Mutating an antibody Fv against a cold-shock domain protein

The starting design is a 236-residue antibody Fv, modelled against the strands and adjoining loops of a cold-shock domain (CSD)-containing protein. Every structure and outcome here is a computational prediction, and none comes from an assay.

Target sequence: MQYGTVKWFDSRKGYGFIEKEDGSGDVFAHFQDISGDGYRSLQEGDRVKFEITNSPKGEKATKIECV

Starting design: VH: QVQLQQSGPRLVRPSQTLSLTCAISGDSINSKYIAWSWIRQSPSRGLEWLGRTFLGGFQSDDYAVSVKSRITVNPDTSRNQFTLQLNSVTPEDTALYYCARDPFKRVTKPTEFDYWGQGTLVTVSS VL: QSALTQPASVSGSPGQSITISCTGTSSDIGGNDFVSWYQQHPDKAPKVLLYEVSKRPSGVSSRFSGSKSGNTASLTISGLQAEDQADYHCSSFNSDKLAVFGGGTKLTVL

Predicted starting complex, target first:
């Protein structure tokens, strides 16, 4: 479980990046990986918790929740 | 400045795979804030967005529901280009095909398809 | 068939104002402000006229304006000119983050 701040998120395409709090850089965020009910989007500056998943396509954030 | 140059066959037989290439100059396929799309145009359906690829740190691809089972958009970083593959074509896939730059809100205005290739008319016929 | 509905054709005389409609669902249009409009002259690729419902890119005449009410977006062309004769396409990004287009509208200037 990691924490970060949303660097940017494009609500049209559902893509964005989260700046990790540990200073290790940015991680990709997809709207389908946002947990919970209701609207699946993020806003610049939101503080979030998430897990990191590695895949052949790269590293991404999963189980993304605003805190 | 940004230019998109298309190439590929103009005639494809039914049931075969349509394959088109879009070469990018003046920008990079892996630009952090740019996705790359294919769009086609026919008299019966007008413009139809087919799909996009994004390589800005994670490869993410999205496809229109109507073609999702048959389409792949493949980036090629070594050649700075991306391809459209559309499997199992029928005459209804006859169209003028465009590639287009698909920028994110953060980096450009307008943030919608701002640069287009020259178009490739593809006919699907025996 | 097209995800967004436009009239197949509209016509007007020089100097008149005309409006082209673009109708979708709440998922396609009503729930967001991502409607764009493109102008396409014969044998040319489409060119963006408006984005985010009503915003004009640099170099686009203020004669082109846009609005949205409910599930319908509108492009208005005031002071119609001969060079406005073209095809006009609306688009949006729907709630699944996929781009969708209208069927296109042919504008004839008489």
């Amino acid at each position: 479980m990691q924490y970060g701040t949303v660097k940017w998120f494009d609500s049209r395409k559902g893509y964005g990046f989260i700046e990790k709090e540990d200073g290790s850089g940015d991680v990709f965020a997809h709207f389908q990986d946002i947990s919970g009910d209701g609207y699946r989007s993020l806003q610049e500056g939101d503080r979030v918790k998430f897990e990191i998943t590695n895949s052949p396509k790269g590293e991404k954030a999963t189980k993304i929740e605003c805190v | 400045q940004v230019q998109l140059q298309q190439s590929g066959p103009r005639l494809v037989r039914p049931s075969q795979t349509l394959s088109l290439t879009c070469a990018i100059s003046g920008d990079s396929i892996n630009s952090k804030y740019i996705a790359w799309s294919w769009i086609r145009q026919s008299p019966s359906r007008g413009l139809e967005w087919l799909g996009r690829t994004f390589l800005g740190g994670f490869q993410s691809d999205d496809y229109a529901v109507s073609v999702k089972s048959r389409i792949t958009v493949n980036p090629d970083t070594s050649r700075n280009q991306f391809t459209l593959q559309l499997n199992s074509v029928t005459p209804e896939d006859t169209a003028l095909y465009y590639c287009a730059r698909d920028p994110f809100k953060r980096v450009t205005k307008p943030t919608e398809f701002d640069y287009w290739g020259q178009g490739t008319l593809v006919t699907v016929s025996s | 068939q097209s995800a967004l509905t436009q009239p197949a054709s509209v016509s007007g005389s020089p100097g008149q104002s005309i409006t082209i409609s673009c109708t979708g669902t709440s998922s396609d249009i009503g729930g967001n402000d991502f409607v764009s409009w493109y102008q396409q002259h014969p044998d040319k690729a489409p060119k963006v006229l408006l984005y985010e419902v009503s915003k004009r890119p640099s170099g686009v005449s203020s004669r082109f304006s846009g609005s949205k009410s409910g599930n319908t977006a509108s492009l208005t062309i005031s002071g119609l000119q001969a060079e406005d004769q073209a095809d006009y396409h609306c688009s949006s990004f729907n709630s699944d983050k996929l781009a969708v287009f209208g069927g296109g509208t042919k504008l004839t200037v008489l």

Binder residues carry H: or L: for the heavy or light chain, numbered sequentially along each, and target residues have no prefix. CDR-H2 covers the target's aromatic Tyr15, Phe17 and Phe28, while CDR-H1 lies by Trp8 and Asp26. CDR-H3 meets Trp8 and the stretch from Asp10 to Lys13, and CDR-L1 and CDR-L3 gather around Ser11, Arg12 and Lys13. This design is the first template, meaning the best design so far, on which new mutations are made.

1. H:F54Y + H:K105W alters a CDR-H2 ring that rests on Tyr15, Phe17 and Phe28, and a CDR-H3 lysine whose backbone hydrogen-bonds to Asp10. The calculation strongly disfavors the pair. No reliable pose emerges, so contacts cannot explain the loss. The added hydroxyl or the bulky indole may fit poorly, but their effects are not separated.

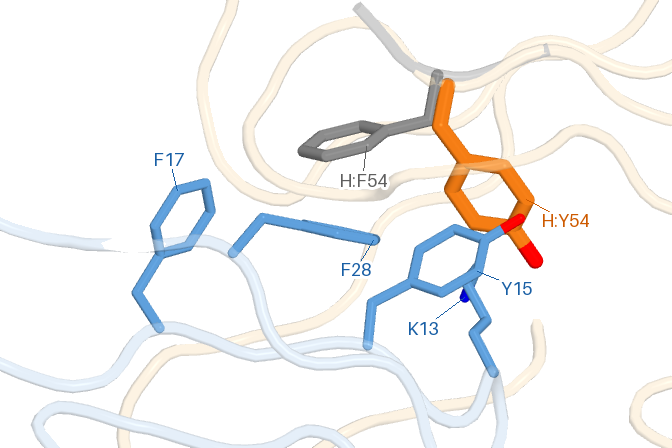
H:F54Y is overlaid on the template's pose, with the old side chain gray, the new one orange, and target Lys13, Tyr15, Phe17 and Phe28 blue. The close-ups each come from a single predicted structure, whose polar contacts are dashed; some don't hold up in repeat predictions, and the text doesn't count them.

2. H:F58Y adds a hydroxyl to the CDR-H2 ring lying against Phe28 and the stretch from Lys57 to Lys60. The mutation is predicted to be neutral, and the template stays. Tyrosine keeps the same partners, which suggests that the ring does the work. Elsewhere, H:Asp62 stops packing against Tyr15.

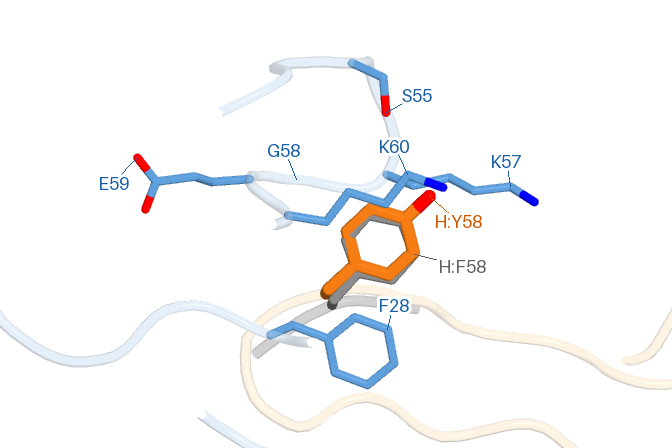
H:F58Y is shown with target Phe28 and Lys57 through Lys60.

3. L:K97R replaces a CDR-L3 lysine that hydrogen-bonds to the Ser11 backbone and touches Arg12, Lys13, Gly14 and Phe31. By the model, this design is more likely to bind, and it becomes the template. Arginine gives up Ser11 and Gly14 but keeps the other contacts, lies against Tyr39, and hydrogen-bonds to both Tyr39 and the Arg40 backbone. Its longer reach and multiple donors probably let it tie a second target loop into the interface.

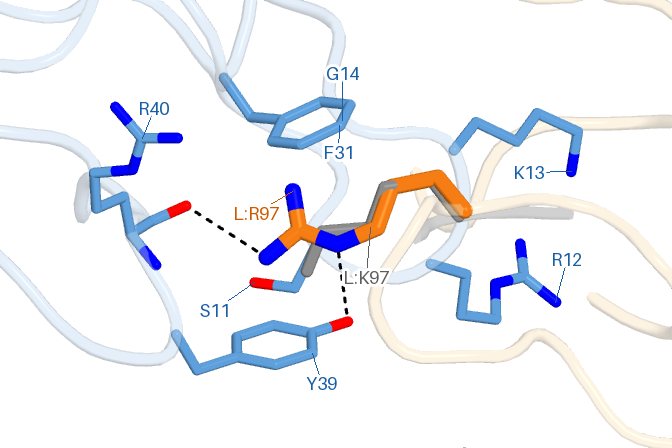
L:K97R appears among target Ser11, Arg12, Lys13, Phe31, Tyr39 and Arg40.

4. L:R97A cuts that arginine, which spans from Arg12 and Lys13 to Phe31, Tyr39 and Arg40, down to a methyl group. This is predicted to be severely damaging. Alanine touches only Lys13 and Phe31, and the hydrogen bonds are gone, so the site appears to need a long side chain with a donor at its tip.

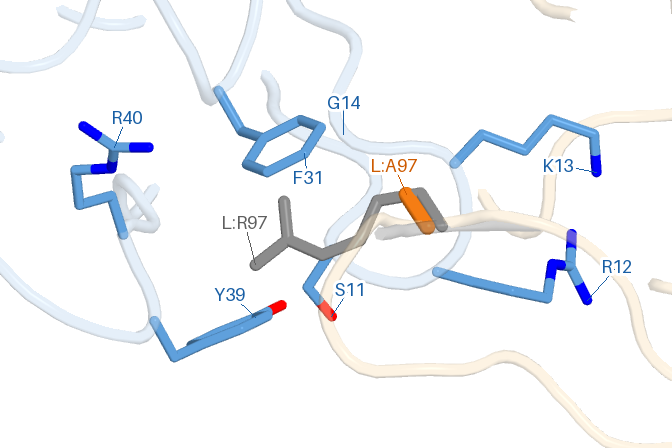
L:R97A is drawn with target Arg12, Lys13, Phe31, Tyr39 and Arg40.

5. L:S95A removes the hydroxyl from a CDR-L3 serine that only grazes Phe31 and Tyr39. The calculation neither favors nor disfavors it, and serine is kept. Alanine sits against Tyr39, and the hydroxyl seems to contribute little.

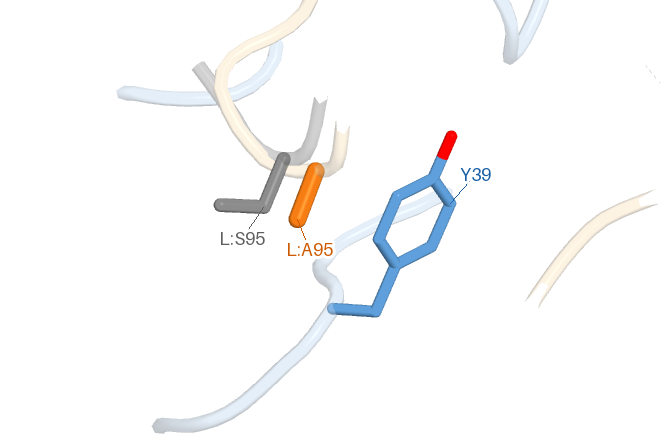
L:S95A is shown beside target Tyr39.

6. L:R97G removes the whole side chain that contacts Arg12, Lys13 and Phe31 and bonds to Tyr39 and Arg40. The design is far less likely to bind, by the model, and cannot be placed with confidence. As with alanine, lost reach is a plausible cause, and glycine may also loosen the loop.

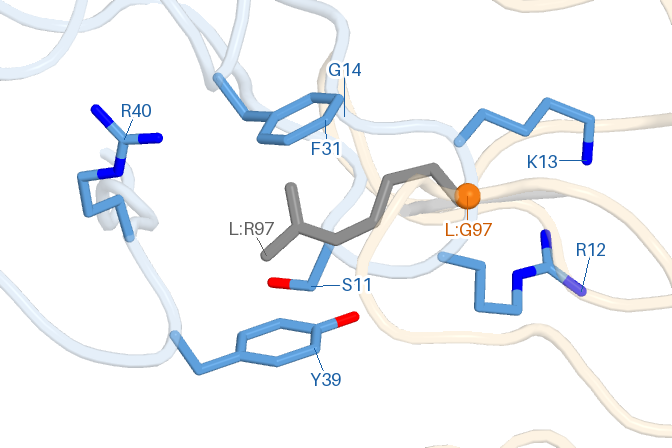
L:R97G is overlaid on the template's pose near target Lys13, Phe31, Tyr39 and Arg40.

7. L:F34Q + L:R97A changes the CDR-L1 ring that leans on Ser11 and Arg12, along with the arginine reaching to Tyr39 and Arg40. The combination is predicted to be highly deleterious, and its pose is uncertain. L:R97A alone already causes a large loss, so little can be inferred about the glutamine.

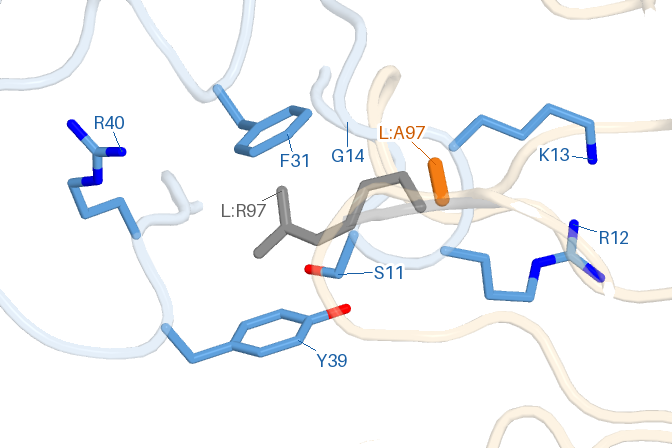
L:R97A is laid onto the template's pose beside target Ser11, Arg12, Phe31 and Tyr39.

8. H:F104L + L:R97E replaces the CDR-H3 ring set among Trp8, Asp10, Lys13 and Tyr15, and reverses the charge of the arginine bonded to Tyr39 and Arg40. This design is heavily disfavored by the calculation and yields no dependable pose. Glutamate cannot donate hydrogen bonds as arginine does, which may be explanation enough, but the leucine's share is unknown.

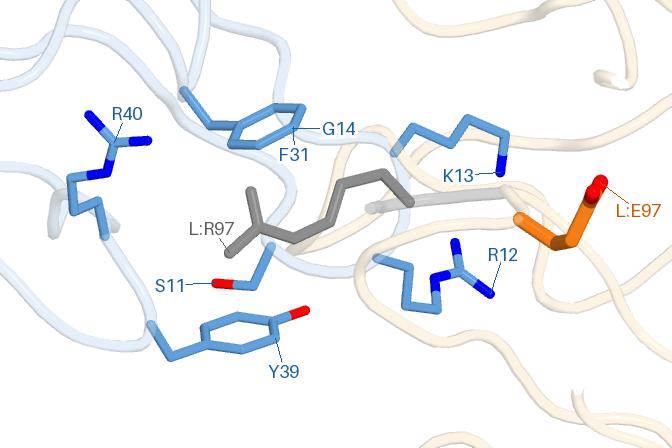
L:R97E is placed on the template's pose with target Arg12, Lys13, Tyr39 and Arg40.

9. L:F34H puts a smaller, polar ring where phenylalanine touches Ser11 and Arg12. It is predicted to be tolerated, with no clear gain, and is not carried forward. Histidine stays against Arg12 and hydrogen-bonds to Ser11, apparently an even trade for the packing it gives up.

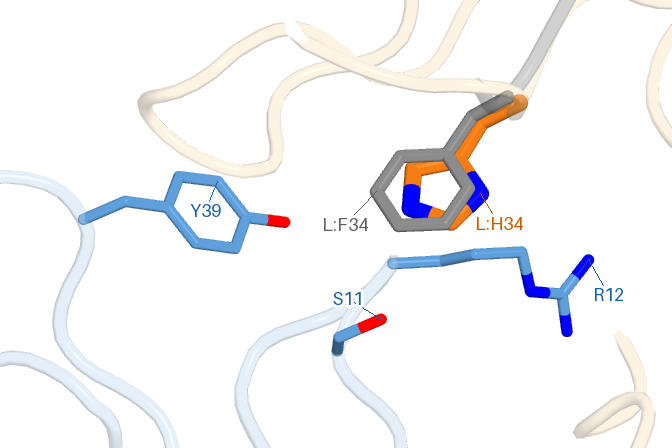
L:F34H is shown with target Ser11, Arg12 and Tyr39.

10. H:K32R + H:F104N changes a CDR-H1 lysine that, in the current template, merely brushes Trp8, and the ring contacting Trp8, Asp10, Lys13 and Tyr15. The pair is predicted to be advantageous and joins L:K97R in the template. H:Arg32 lies against Phe17 and forms a salt bridge with Asp26. H:Asn104 still touches Trp8 and Tyr15 and hydrogen-bonds to Lys13 and Tyr15. Nearby, H:Asp102 gains a backbone hydrogen bond to Lys13, while H:Ser60 and H:Asp62 lose their bonds to Tyr15. Better polar pairing probably underlies the gain, though neither mutation can be credited alone.

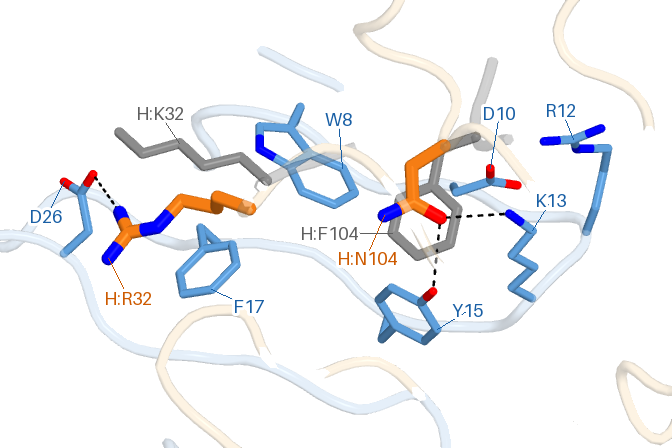
H:K32R + H:F104N is drawn with target Trp8, Lys13, Tyr15, Phe17 and Asp26.

11. H:R32I puts a branched hydrocarbon in place of the arginine that meets Phe17 and Asp26. By the model, binding becomes less likely. Isoleucine touches Trp8 instead, and CDR-H3 contacts rearrange, with H:Pro103 and H:Asn104 losing hydrogen bonds to Lys13 as H:Asp102 gains a salt bridge to Arg12. Losing the charge pair with Asp26 and the contact with Phe17 is the likely cost.

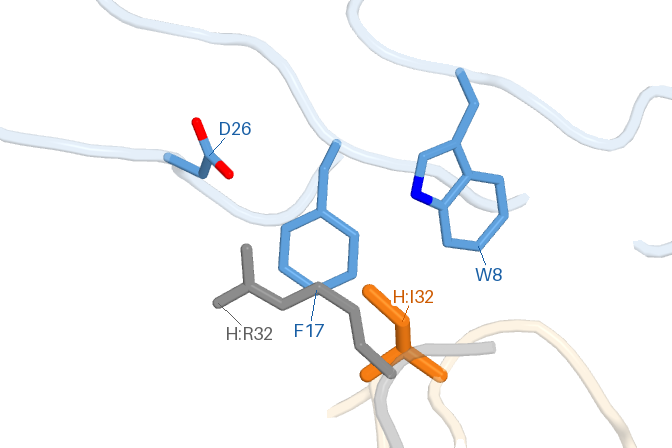
H:R32I appears beside target Trp8, Phe17 and Asp26.

12. H:F58Y is made again on the newer template, where the phenylalanine contacts Phe28, Lys57, Gly58 and Lys60. The predicted effect is neutral, so phenylalanine stays. Tyrosine holds these contacts and adds Glu59, again suggesting room for a hydroxyl but little use for one.

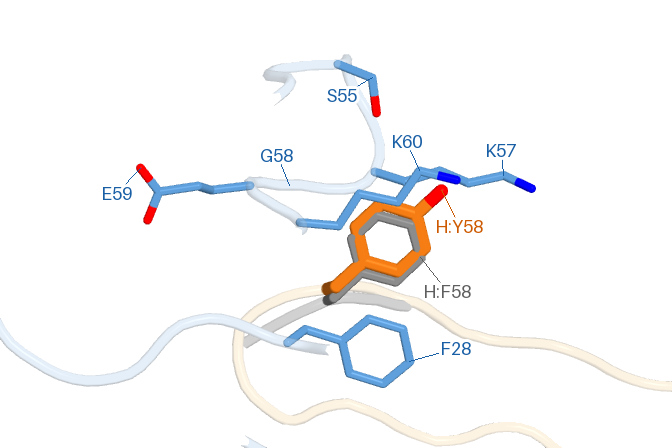
H:F58Y is drawn with target Phe28, Ser55 and Lys57 through Lys60.

13. H:Q59R changes a CDR-H2 residue joined to Lys57 by a hydrogen bond between their backbones. The design is about as likely to bind as the template, by the model, and is not adopted. The bond persists, as expected for one that uses no side-chain atoms. Elsewhere, H:Arg106 gains a hydrogen bond to the Lys7 backbone without evident benefit.

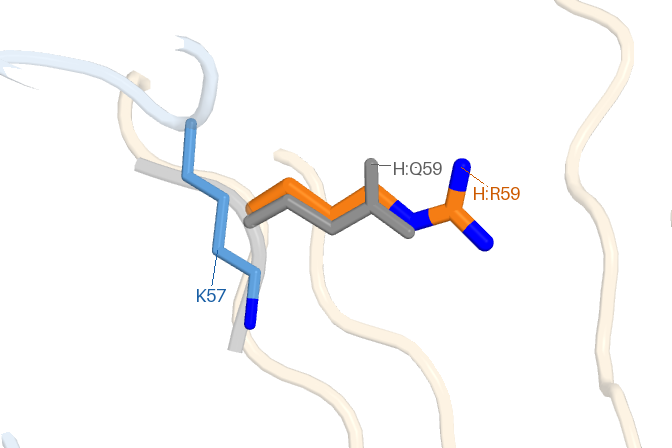
H:Q59R is shown next to target Lys57.

14. H:K105Y + L:F34D replaces the lysine that touches Asp10 and bonds to it through the main chain, and the ring over Ser11 and Arg12. Together they are predicted to be tolerated, leaving the template unchanged. H:Tyr105 preserves both interactions with Asp10, while L:Asp34 touches only Arg12. Neither site seems to depend much on its original side chain, although opposing effects could cancel.

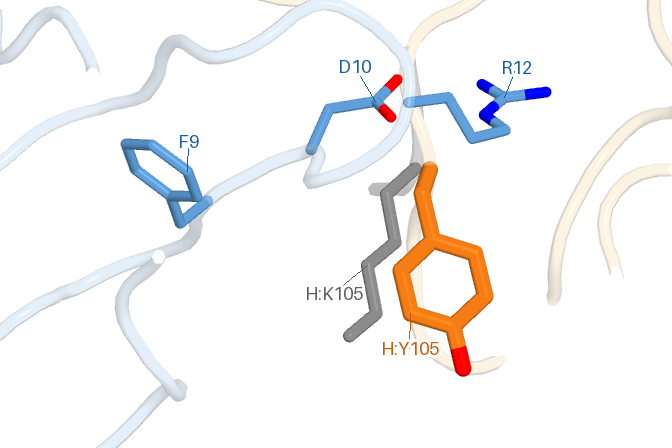
H:K105Y appears with target Phe9, Asp10 and Arg12.

15. H:D102E + L:S95I lengthens the CDR-H3 aspartate that holds Lys13 by a salt bridge and a backbone hydrogen bond, and enlarges the serine now resting on Tyr39. The calculation disfavors this by a wide margin. Glutamate keeps the salt bridge but loses the backbone bond, and isoleucine still touches Tyr39. H:Asn104 loses its bond to Lys13 and its packing against Tyr15, and H:Arg52 loses contact with Lys13. The longer acid may distort the network around Lys13, but the isoleucine could also be responsible.

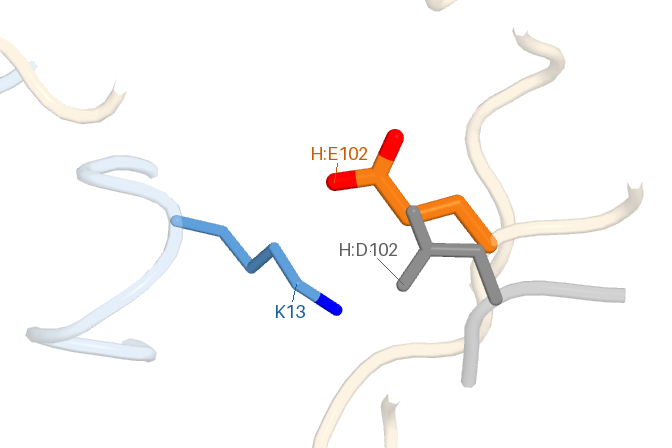
H:D102E is shown beside target Lys13.

16. H:N104E puts an acid where asparagine touches Trp8 and hydrogen-bonds to Lys13 and Tyr15. The mutation is predicted to be strongly deleterious. Glutamate loses those bonds and lies close to the likewise negative Asp10, while H:Arg32 comes away from Phe17 and Asp26. Since the site accommodates uncharged phenylalanine and asparagine, charge repulsion is a reasonable explanation.

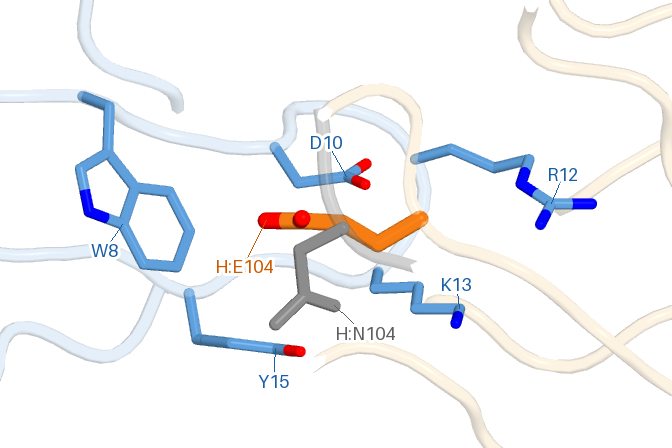
H:N104E is drawn among target Trp8, Asp10, Arg12, Lys13 and Tyr15.

17. H:D102G strips the side chain from the aspartate paired with Lys13. Binding is much less likely, by the model, and the template stands. There is no trustworthy pose to inspect, but removing the carboxylate rules out its salt bridge, and glycine may make CDR-H3 too flexible.

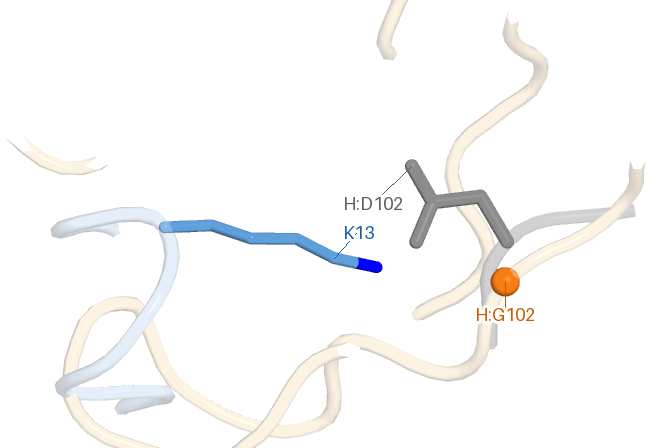
H:D102G is overlaid on the template's pose beside target Lys13.

The best design overall is design 10, which carries H:K32R + H:F104N + L:K97R. By the model, it is far more likely to bind than the starting design, and its interface is predicted with confidence.

Final design: VH: QVQLQQSGPRLVRPSQTLSLTCAISGDSINSRYIAWSWIRQSPSRGLEWLGRTFLGGFQSDDYAVSVKSRITVNPDTSRNQFTLQLNSVTPEDTALYYCARDPNKRVTKPTEFDYWGQGTLVTVSS VL: QSALTQPASVSGSPGQSITISCTGTSSDIGGNDFVSWYQQHPDKAPKVLLYEVSKRPSGVSSRFSGSKSGNTASLTISGLQAEDQADYHCSSFNSDRLAVFGGGTKLTVL

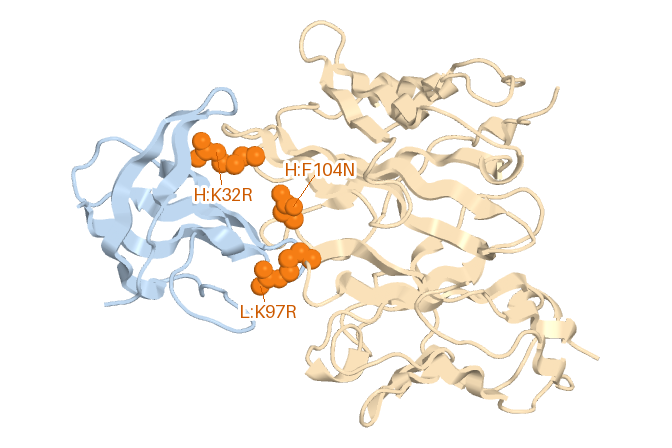
The whole final complex is shown with the target pale blue, the binder pale orange, and the side chains changed by H:K32R + H:F104N + L:K97R as orange spheres.

Against this target, the predictions favor a binder that surrounds the Arg12 and Lys13 loop with well-placed polar groups and covers the neighboring aromatic surface. The clearest preference is for L:Arg97, which reaches Tyr39 and the Arg40 backbone. Lysine is less favored there, and alanine and glycine far less. In CDR-H3, the model favors the short acid H:Asp102 against Lys13 and an uncharged residue, H:Asn104, near Asp10. H:Arg32 is favored over isoleucine, apparently because it engages both Asp26 and Phe17. The rings of H:Phe54 and H:Phe58 cover Tyr15, Phe17 and Phe28, and tyrosine serves about equally well in place of H:Phe58.

The predictions leave some freedom at H:Gln59 and L:Phe34, and allow alanine for L:Ser95 and, within a pair, tyrosine for H:Lys105. They argue against truncating L:Arg97 or H:Asp102, and against putting an acid in place of H:Asn104. The pairs H:F54Y + H:K105W, H:F104L + L:R97E and H:D102E + L:S95I are also strongly disfavored, though which member of each does the harm remains open.